Designing a nanobody against a small zinc finger protein

The target is a small CPxCG-related zinc finger protein from Achromobacter: MATCNDCSAIEPDKRGAAGHPHLVSLGEVRSMEAARKGARQELFVCARCDTEWEYTHDKRDETAGWRRVQPAREHTRG

The starting binder is a nanobody (VHH): DVQLQESGGGLVQAGGSLRLSCAASGSLSSFRAVGWWRQAPGKEREFVARINSRGDTLLADSVKGRFTISIDSAENTLALQMNRLKPEDTAVYYCFALREELYWGQGTQVTVSS

The two are predicted to dock like this:
């Protein structure tokens, strides 16, 4: 699927950056790394282009915010 | 409207297994994403797993290696195989399906005793 213009406009790695109206929350993503830092992550899917995003809620990290989710396929890096 | 119905929950001892099923009124392969989230009392809903429109799976770190998500196209059901269950897996499990809007079922209780 091609990334839509709204997803292309998201500014990644910036706390407080806006998303867009077609992002649909799939719920909180809990991890030990995030819990240690007191951060919370939430998974979204764009209802227009299927691009997936995580939003990291971390008030102490200005580079928190939107990040594209890597595909679940195997990564063959040795 | 999309109708989703979960089944397969119950009480199980730690280390045990359960298989959850979700029947849908529309073809599951037509959605952008189908999957599961869970909610324990007093907590926000937690993502568990999804299959996207390309057939790729994503599982939460807390369940990787223990849970498997799949679609049975012939029966039009979404399944969650849950192995090596822990007490912290105790929650109401909901299946969801995303097209233009997000749909979810009524939930099925999973209780894991220690």
């Amino acid at each position: 699927m091609a990334t839509c213009n709204d997803c292309s406009a998201i500014e990644p790695d910036k706390r407080g950056a806006a998303g867009h109206p077609h992002l649909v929350s799939l719920g909180e993503v809990r991890s030990m790394e995030a819990a240690r830092k007191g951060a919370r992550q939430e998974l979204f899917v764009c209802a227009r282009c299927d691009t997936e995003w995580e939003y990291t809620h971390d008030k102490r990290d200005e580079t928190a915010g939107w990040r594209r989710v890597q595909p679940a396929r195997e990564h063959t890096r040795g | 409207d999309v109708q989703l119905q979960e089944s397969g929950g119950g009480l199980v001892q730690a280390g045990g297994s359960l298989r959850l099923s979700c029947a849908a009124s529309g073809s599951l392969s037509s959605f952008r994403a189908v999957g599961w989230w869970r909610q324990a009392p007093g907590k926000e809903r937690e993502f568990v797993a999804r299959i996207n429109s390309r057939g790729d799976t994503l599982l939460a770190d807390s369940v990787k290696g223990r849970f498997t998500i799949s679609i049975d196209s012939a029966e039009n059901t979404l399944a969650l195989q849950m192995n090596r269950l822990k007490p912290e897996d105790t929650a109401v499990y909901y299946c969801f399906a995303l097209r233009e809007e997000l749909y979810w079922g009524q939930g099925t209780q999973v209780t894991v005793s220690s």

Residues are numbered sequentially along each chain, without an antibody numbering scheme. Target residues are always labelled as such; all others belong to the binder. Structures and outcomes alike are computed, and no experiment supports them.

The site centres on the target's strands. Framework residues R45 and F47 form backbone hydrogen bonds with target E28. F47, F96, L98 and L102 cover a hydrophobic patch made of target V24, L26, L43 and V45. Nearby, R32 forms a salt bridge with target D50, R50 with target E52, and E46 with target R30. Each variant is built on and compared with the reference, the best design so far.

1. Checked in silico, G55R/D56K looks like an upgrade. Neither CDR2 position holds a steady target contact before or after, so contacts do not explain the gain. The loop becomes more positive, which may suit the acidic target residues in the area. Both mutations enter the reference.

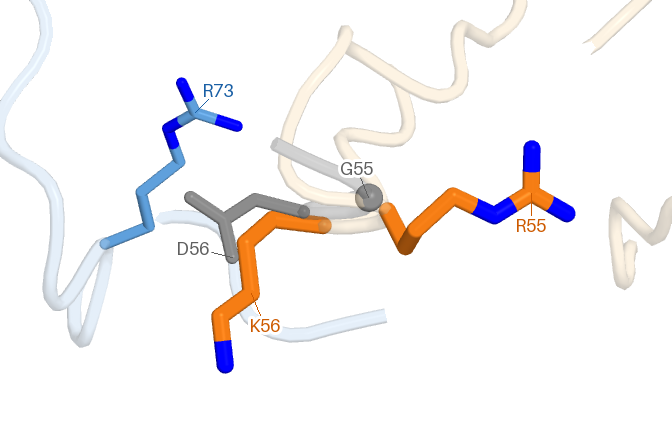
G55R and D56K are shown with target R73, with old side chains gray, new ones orange and target residues blue. The close-ups each come from a single predicted structure, whose polar contacts are dashed; some don't hold up in repeat predictions, and the text doesn't count them.

2. Following R50Q/L58A/L98Y, the binder is predicted to bind far less tightly, and no reliable complex emerges. In the reference, CDR2 residues R50 and L58 meet target E52 and R73, while L98 in CDR3 rests on target V24 and V45. The variant removes a charge, trims one leucine and swaps the other for a bulky ring; any of these could be responsible. The reference stays.

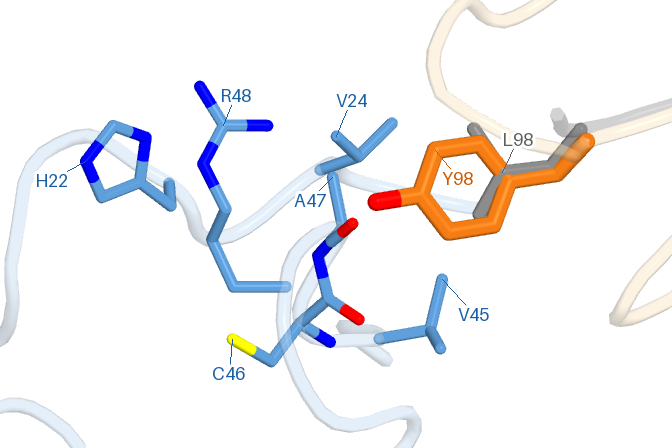
L98Y is overlaid on the reference pose, near target V24, V45 and A47.

3. Binding after R50E/L59Q is predicted to be much weaker, with no dependable placement on the target. L59 only grazes target G78, so the likelier cause is R50E, which would turn the salt bridge with target E52 into repulsion. Neither mutation is kept.

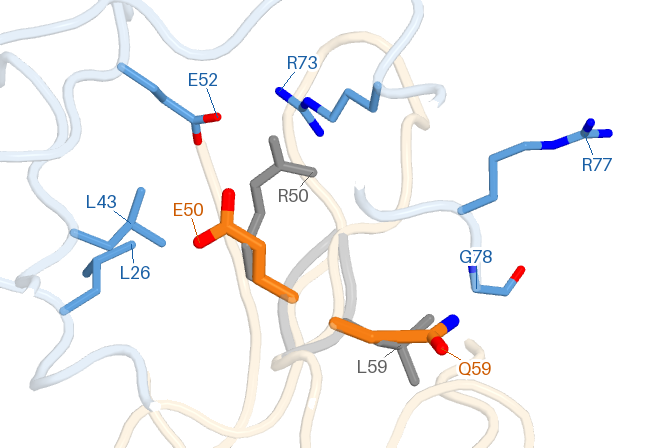
R50E and L59Q are overlaid on the reference pose, with target E52, R73 and G78.

4. In the A33P/K56S/T57I variant, predicted recognition of the target is better. In CDR1, proline 33 lies against target V45, where alanine had no steady contact, and framework W37 now reaches target L26. Position 56 stays unengaged, position 57 loses a faint touch on target R73, and R32 and L98 lose packing on target A47 and V24, respectively. New hydrophobic packing plausibly outweighs these losses, though no mutation is isolated. All three carry forward.

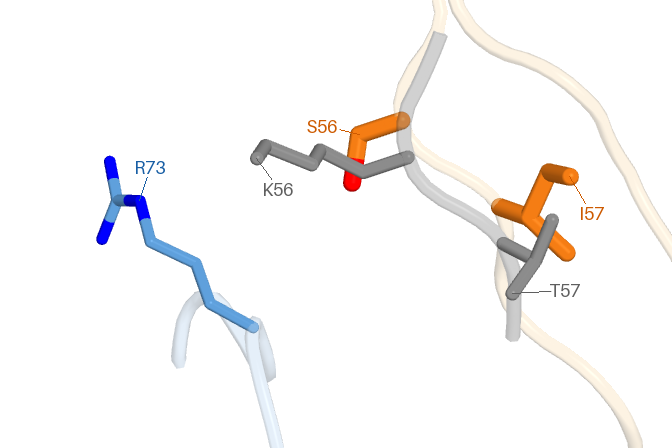
T57I and K56S are shown with target R73.

5. According to the structural model, S53N/L102V decreases binding. In CDR2, asparagine keeps serine's hydrogen bond to target D50 and adds packing there. In CDR3, valine still meets target V24, as leucine did. The contacts offer no clear explanation, and the reference stands.

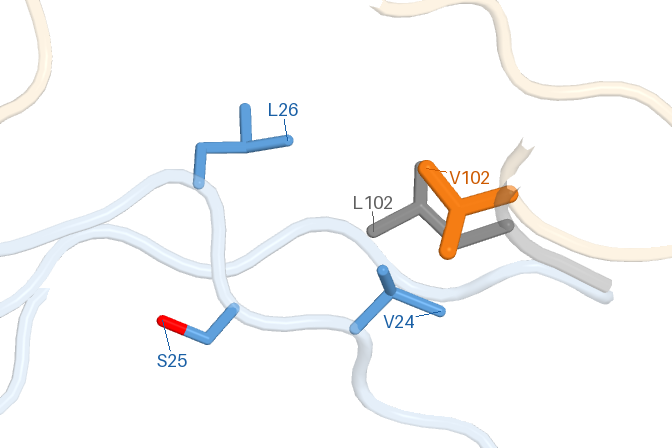
L102V is shown beside target V24, S25 and L26.

6. The computed outcome of S56K/E100G for target engagement is an improvement. Where serine had no steady contact, lysine lies along target E74 and hydrogen-bonds to target T76. R50 and R54 gain salt bridges to target E74, and N52 hydrogen-bonds to it, although R32 loses its bond to the backbone of target A47. In CDR3, the unengaged E100 becomes a glycine that just brushes target A47. Both mutations make the binder more positive, which may help it hold the acidic residue in the target's tail. This becomes the reference.

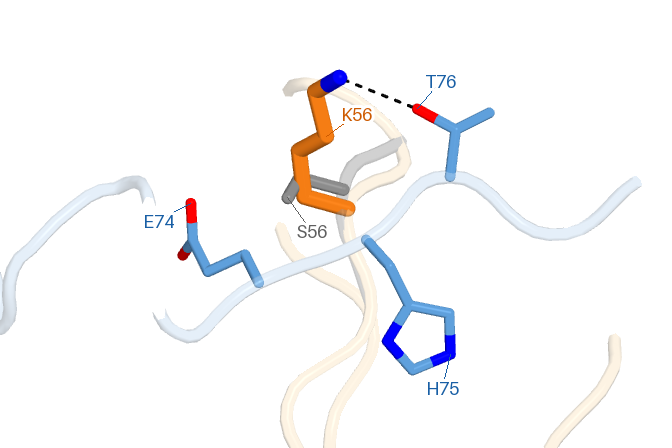
S56K is shown with target E74, H75 and T76.

7. Checked in silico, R50H/I57F looks like a downgrade. Histidine, shorter and mostly neutral, offers a hydrogen bond to target E52 in place of arginine's salt bridges to target E52 and E74. In the reference, I57 pairs its backbone with target H75 and lies against target H75 and R77; phenylalanine only skims target E74. K56 also loses its bond to target T76. The variant is dropped.

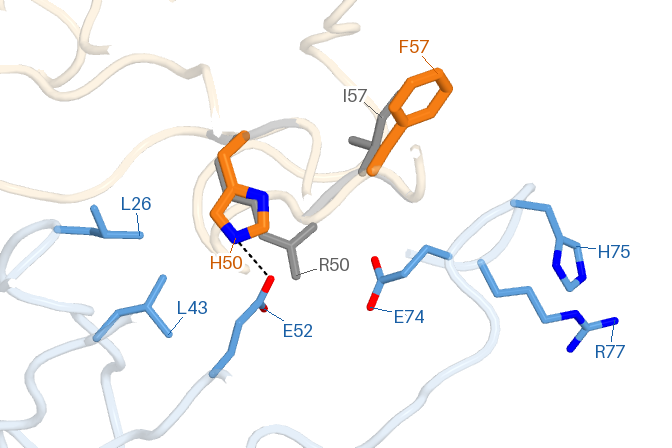
I57F and R50H are shown with target E52, E74, H75 and R77.

8. Following F96Y/L98T, the binder is expected to bind far less tightly, and its position becomes uncertain. These CDR3 residues normally cover nonpolar surface, F96 on target L26 and L98 on target V45 and A47. Each mutation brings a hydroxyl, which is probably costly to bury without a hydrogen-bond partner. The reference is unchanged.

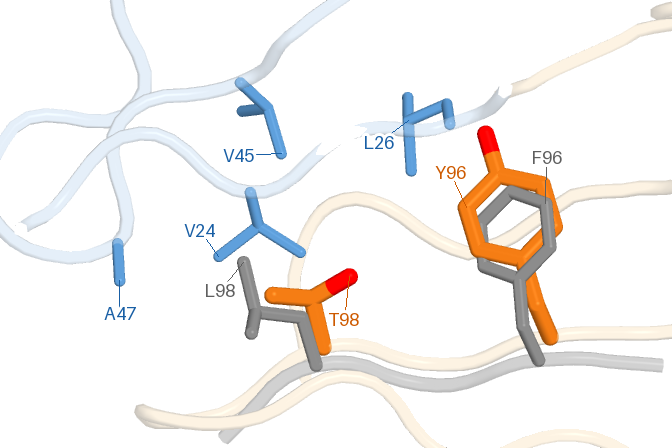
L98T and F96Y are shown with target V24, L26, V45 and A47.

9. Binding after K56S/I57L is predicted to be about the same. Both new residues merely graze target E74. The earlier contacts with target H75, T76 and R77 disappear, as does the packing of L58 on target R73. These tail contacts therefore seem dispensable, which points to R50H as the likelier problem in variant 7. The reference keeps K56 and I57.

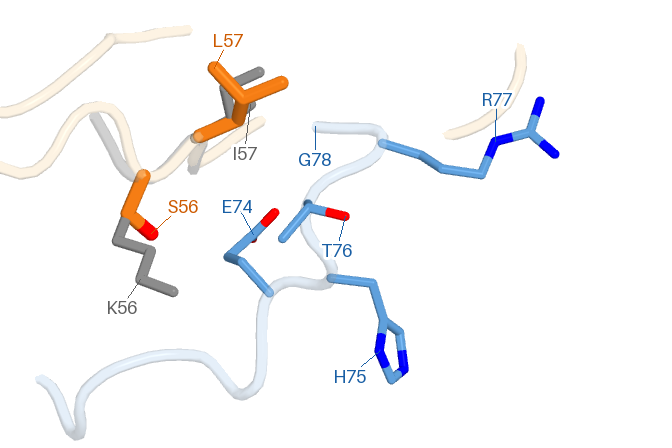
I57L and K56S are shown with target E74, H75, T76 and R77.

10. In the R50Y/R55L variant, modelled recognition of the target is much poorer. Tyrosine packs against target L26, L43 and E52 and hydrogen-bonds to the last, but cannot form arginine's salt bridges. Leucine 55 settles on target H75, which R55 only brushed. N52 switches from target E74 to target E52, R54 loses target E74, and K56 loses target T76. Extra packing apparently cannot make up for the lost charge pairing, and the variant is set aside.

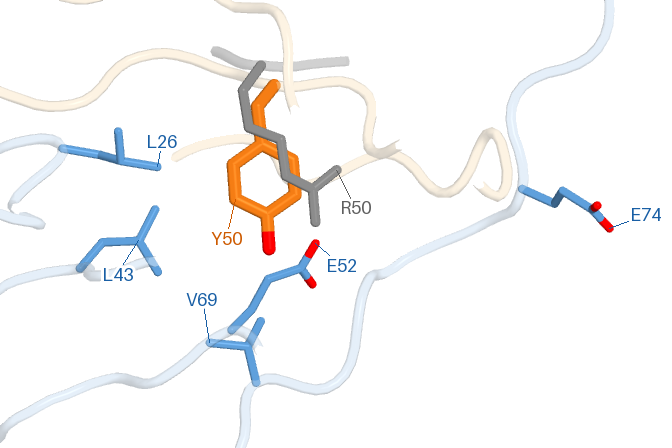
R50Y is shown with target L26, L43, E52 and E74.

11. According to the structural model, R32E/R50G/F96Y sharply decreases binding, leaving no trustworthy pose. Glutamate in CDR1 would repel target D50, the former partner of R32. Glycine removes the side chain bridging target E52 and E74, and tyrosine brings a hydroxyl toward target L26. Their effects cannot be separated, and none is retained.

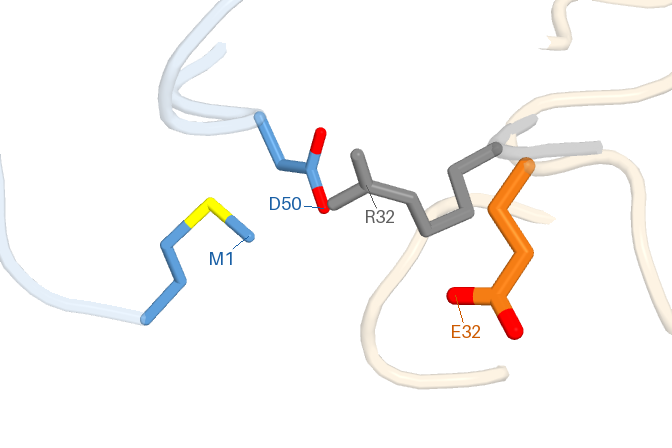
R32E is overlaid on the reference pose, with target M1 and D50.

12. The predicted outcome of F96M/L98Y for target engagement is a large loss, with no well-defined complex. Flexible methionine replaces the flat ring on target L26, and tyrosine may crowd the space leucine fills beside target V45 and A47. Both remain largely hydrophobic, so shape probably matters too. The reference holds.

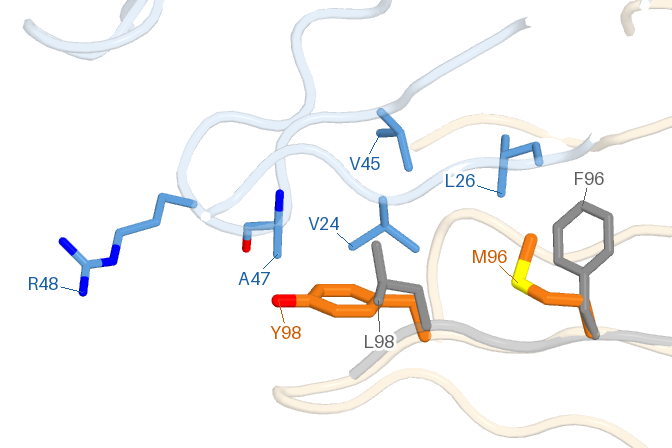
L98Y and F96M are overlaid on the reference pose, with target L26, V45 and A47.

13. Checked in silico, R50K/R54Y looks like a major downgrade, and the binder finds no convincing position. Lysine keeps the charge but lacks arginine's reach and broad guanidinium group, which may be needed to span target E52 and E74. In the same loop, tyrosine removes the other salt bridge to target E74. Both are discarded.

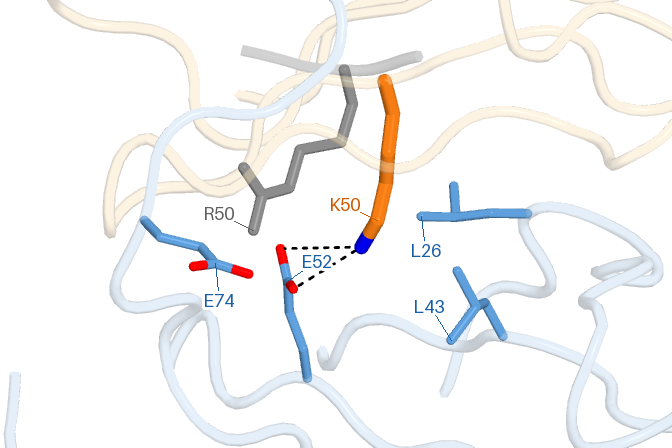
R50K is shown with target L26, L43, E52 and E74.

14. Following P33Q/R50T, the binder is predicted to bind much less tightly, without a reliable pose. Glutamine puts a flexible polar side chain where proline rests on target V45, and threonine is too short and uncharged to reproduce the R50 salt bridges. The reference remains.

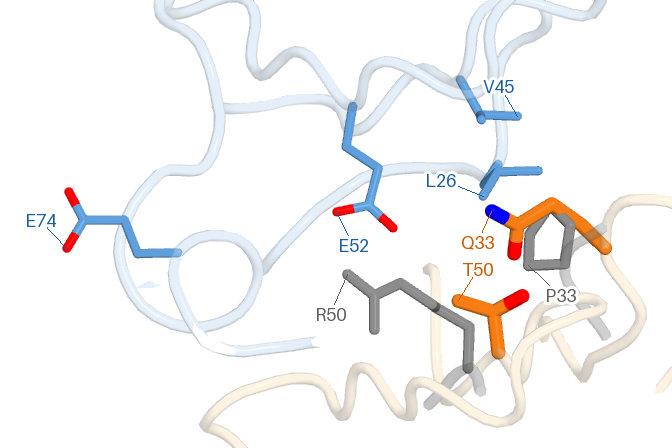
P33Q and R50T are shown with target L26, V45, E52 and E74.

15. Binding after F96H/L98F/G100K is computed to be far weaker, and the placement is unresolved. Histidine is more polar than the phenylalanine on target L26. The other two mutations add bulk near target V45 and A47, where leucine packs and glycine barely reaches. CDR3 may no longer fit the patch, and the mutations are not adopted.

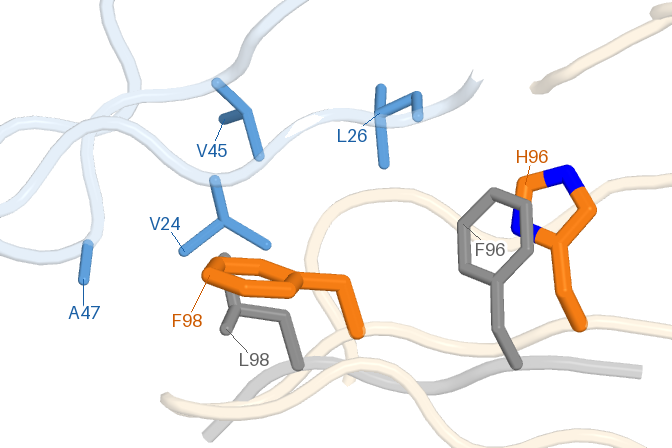
L98F and F96H are shown with target V24, L26, V45 and A47.

16. In the K56N/F96I variant, predicted recognition of the target is far poorer. Isoleucine loses the contact with target L26, and asparagine trades target E74 and T76 for a light touch on target P71. The interface shifts: R45 loses its backbone bond to target E28, and N52 and R54 release target E74. W37 meets target G27 and framework D61 bonds to the backbone of target M32, but E44 sits unfavorably near the like-charged target E28. Since variant 9 tolerates losing K56, F96I is the stronger suspect. The reference stays.

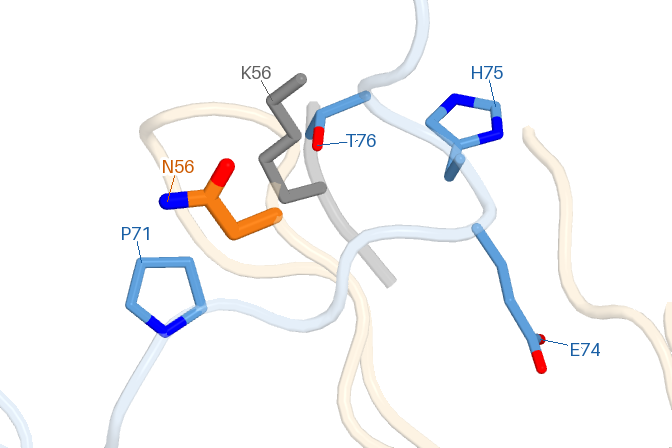
K56N is shown with target P71, E74, H75 and T76.

17. According to the structural model, R50K/F96W greatly decreases binding, and no credible complex forms. Lysine again replaces the arginine between target E52 and E74, while tryptophan may be too large for phenylalanine's place on target L26. Both preserve the general chemistry, suggesting that at least one position demands a precise shape. Neither carries forward.

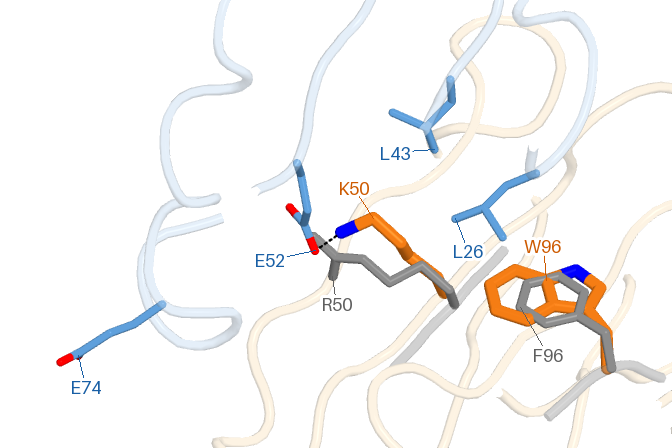
R50K and F96W are shown with target L26, L43, E52 and E74.

18. The modelled outcome of N52I/I57V for target engagement is a large loss, with the pose left uncertain. In CDR2, isoleucine cannot supply asparagine's hydrogen bond to target E74, and valine shortens the side chain lying on target H75 and R77. Position 57 tolerates a change in variant 9, so N52I is the more probable cause. The reference is retained.

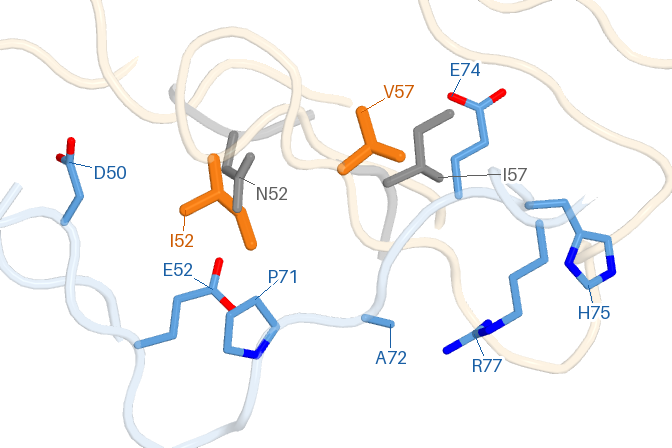
I57V and N52I are shown with target E52, E74, H75 and R77.

The best design overall is variant 6, which carries A33P/G55R/D56K/T57I/E100G relative to the start. It is predicted to bind far better than the starting nanobody, and its interface is modelled with confidence.

Final sequence: DVQLQESGGGLVQAGGSLRLSCAASGSLSSFRPVGWWRQAPGKEREFVARINSRRKILLADSVKGRFTISIDSAENTLALQMNRLKPEDTAVYYCFALRGELYWGQGTQVTVSS

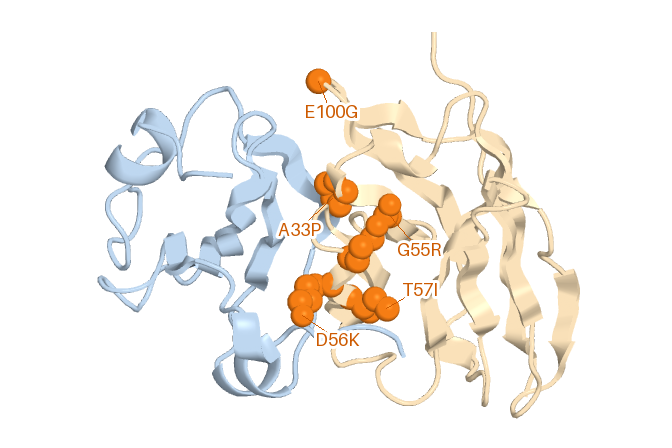
The whole final complex is shown with the target pale blue, the binder pale orange and side chains that differ from the start as orange spheres.

The predictions favor a binder that keeps the backbone pairing of R45 and F47 with target E28 and covers the hydrophobic patch with closely fitting nonpolar side chains. F96, W37 and F47 lie on target L26, P33 and L98 on target V45, and L102 on target V24. Every variant that changes F96 or L98 fares far worse, so polar groups and altered shapes are best avoided there.

Beside the patch, the predictions favor positive charges and hydrogen-bond donors facing the target's acids: R32 and S53 at target D50, R50 between target E52 and E74, and N52 and R54 at target E74. Acidic replacements here are best avoided, and no variant replacing R50 matches its reference, even with lysine. The tail contacts of K56 and I57 appear more negotiable. Because every variant combines mutations, these preferences are inferences from recurring patterns.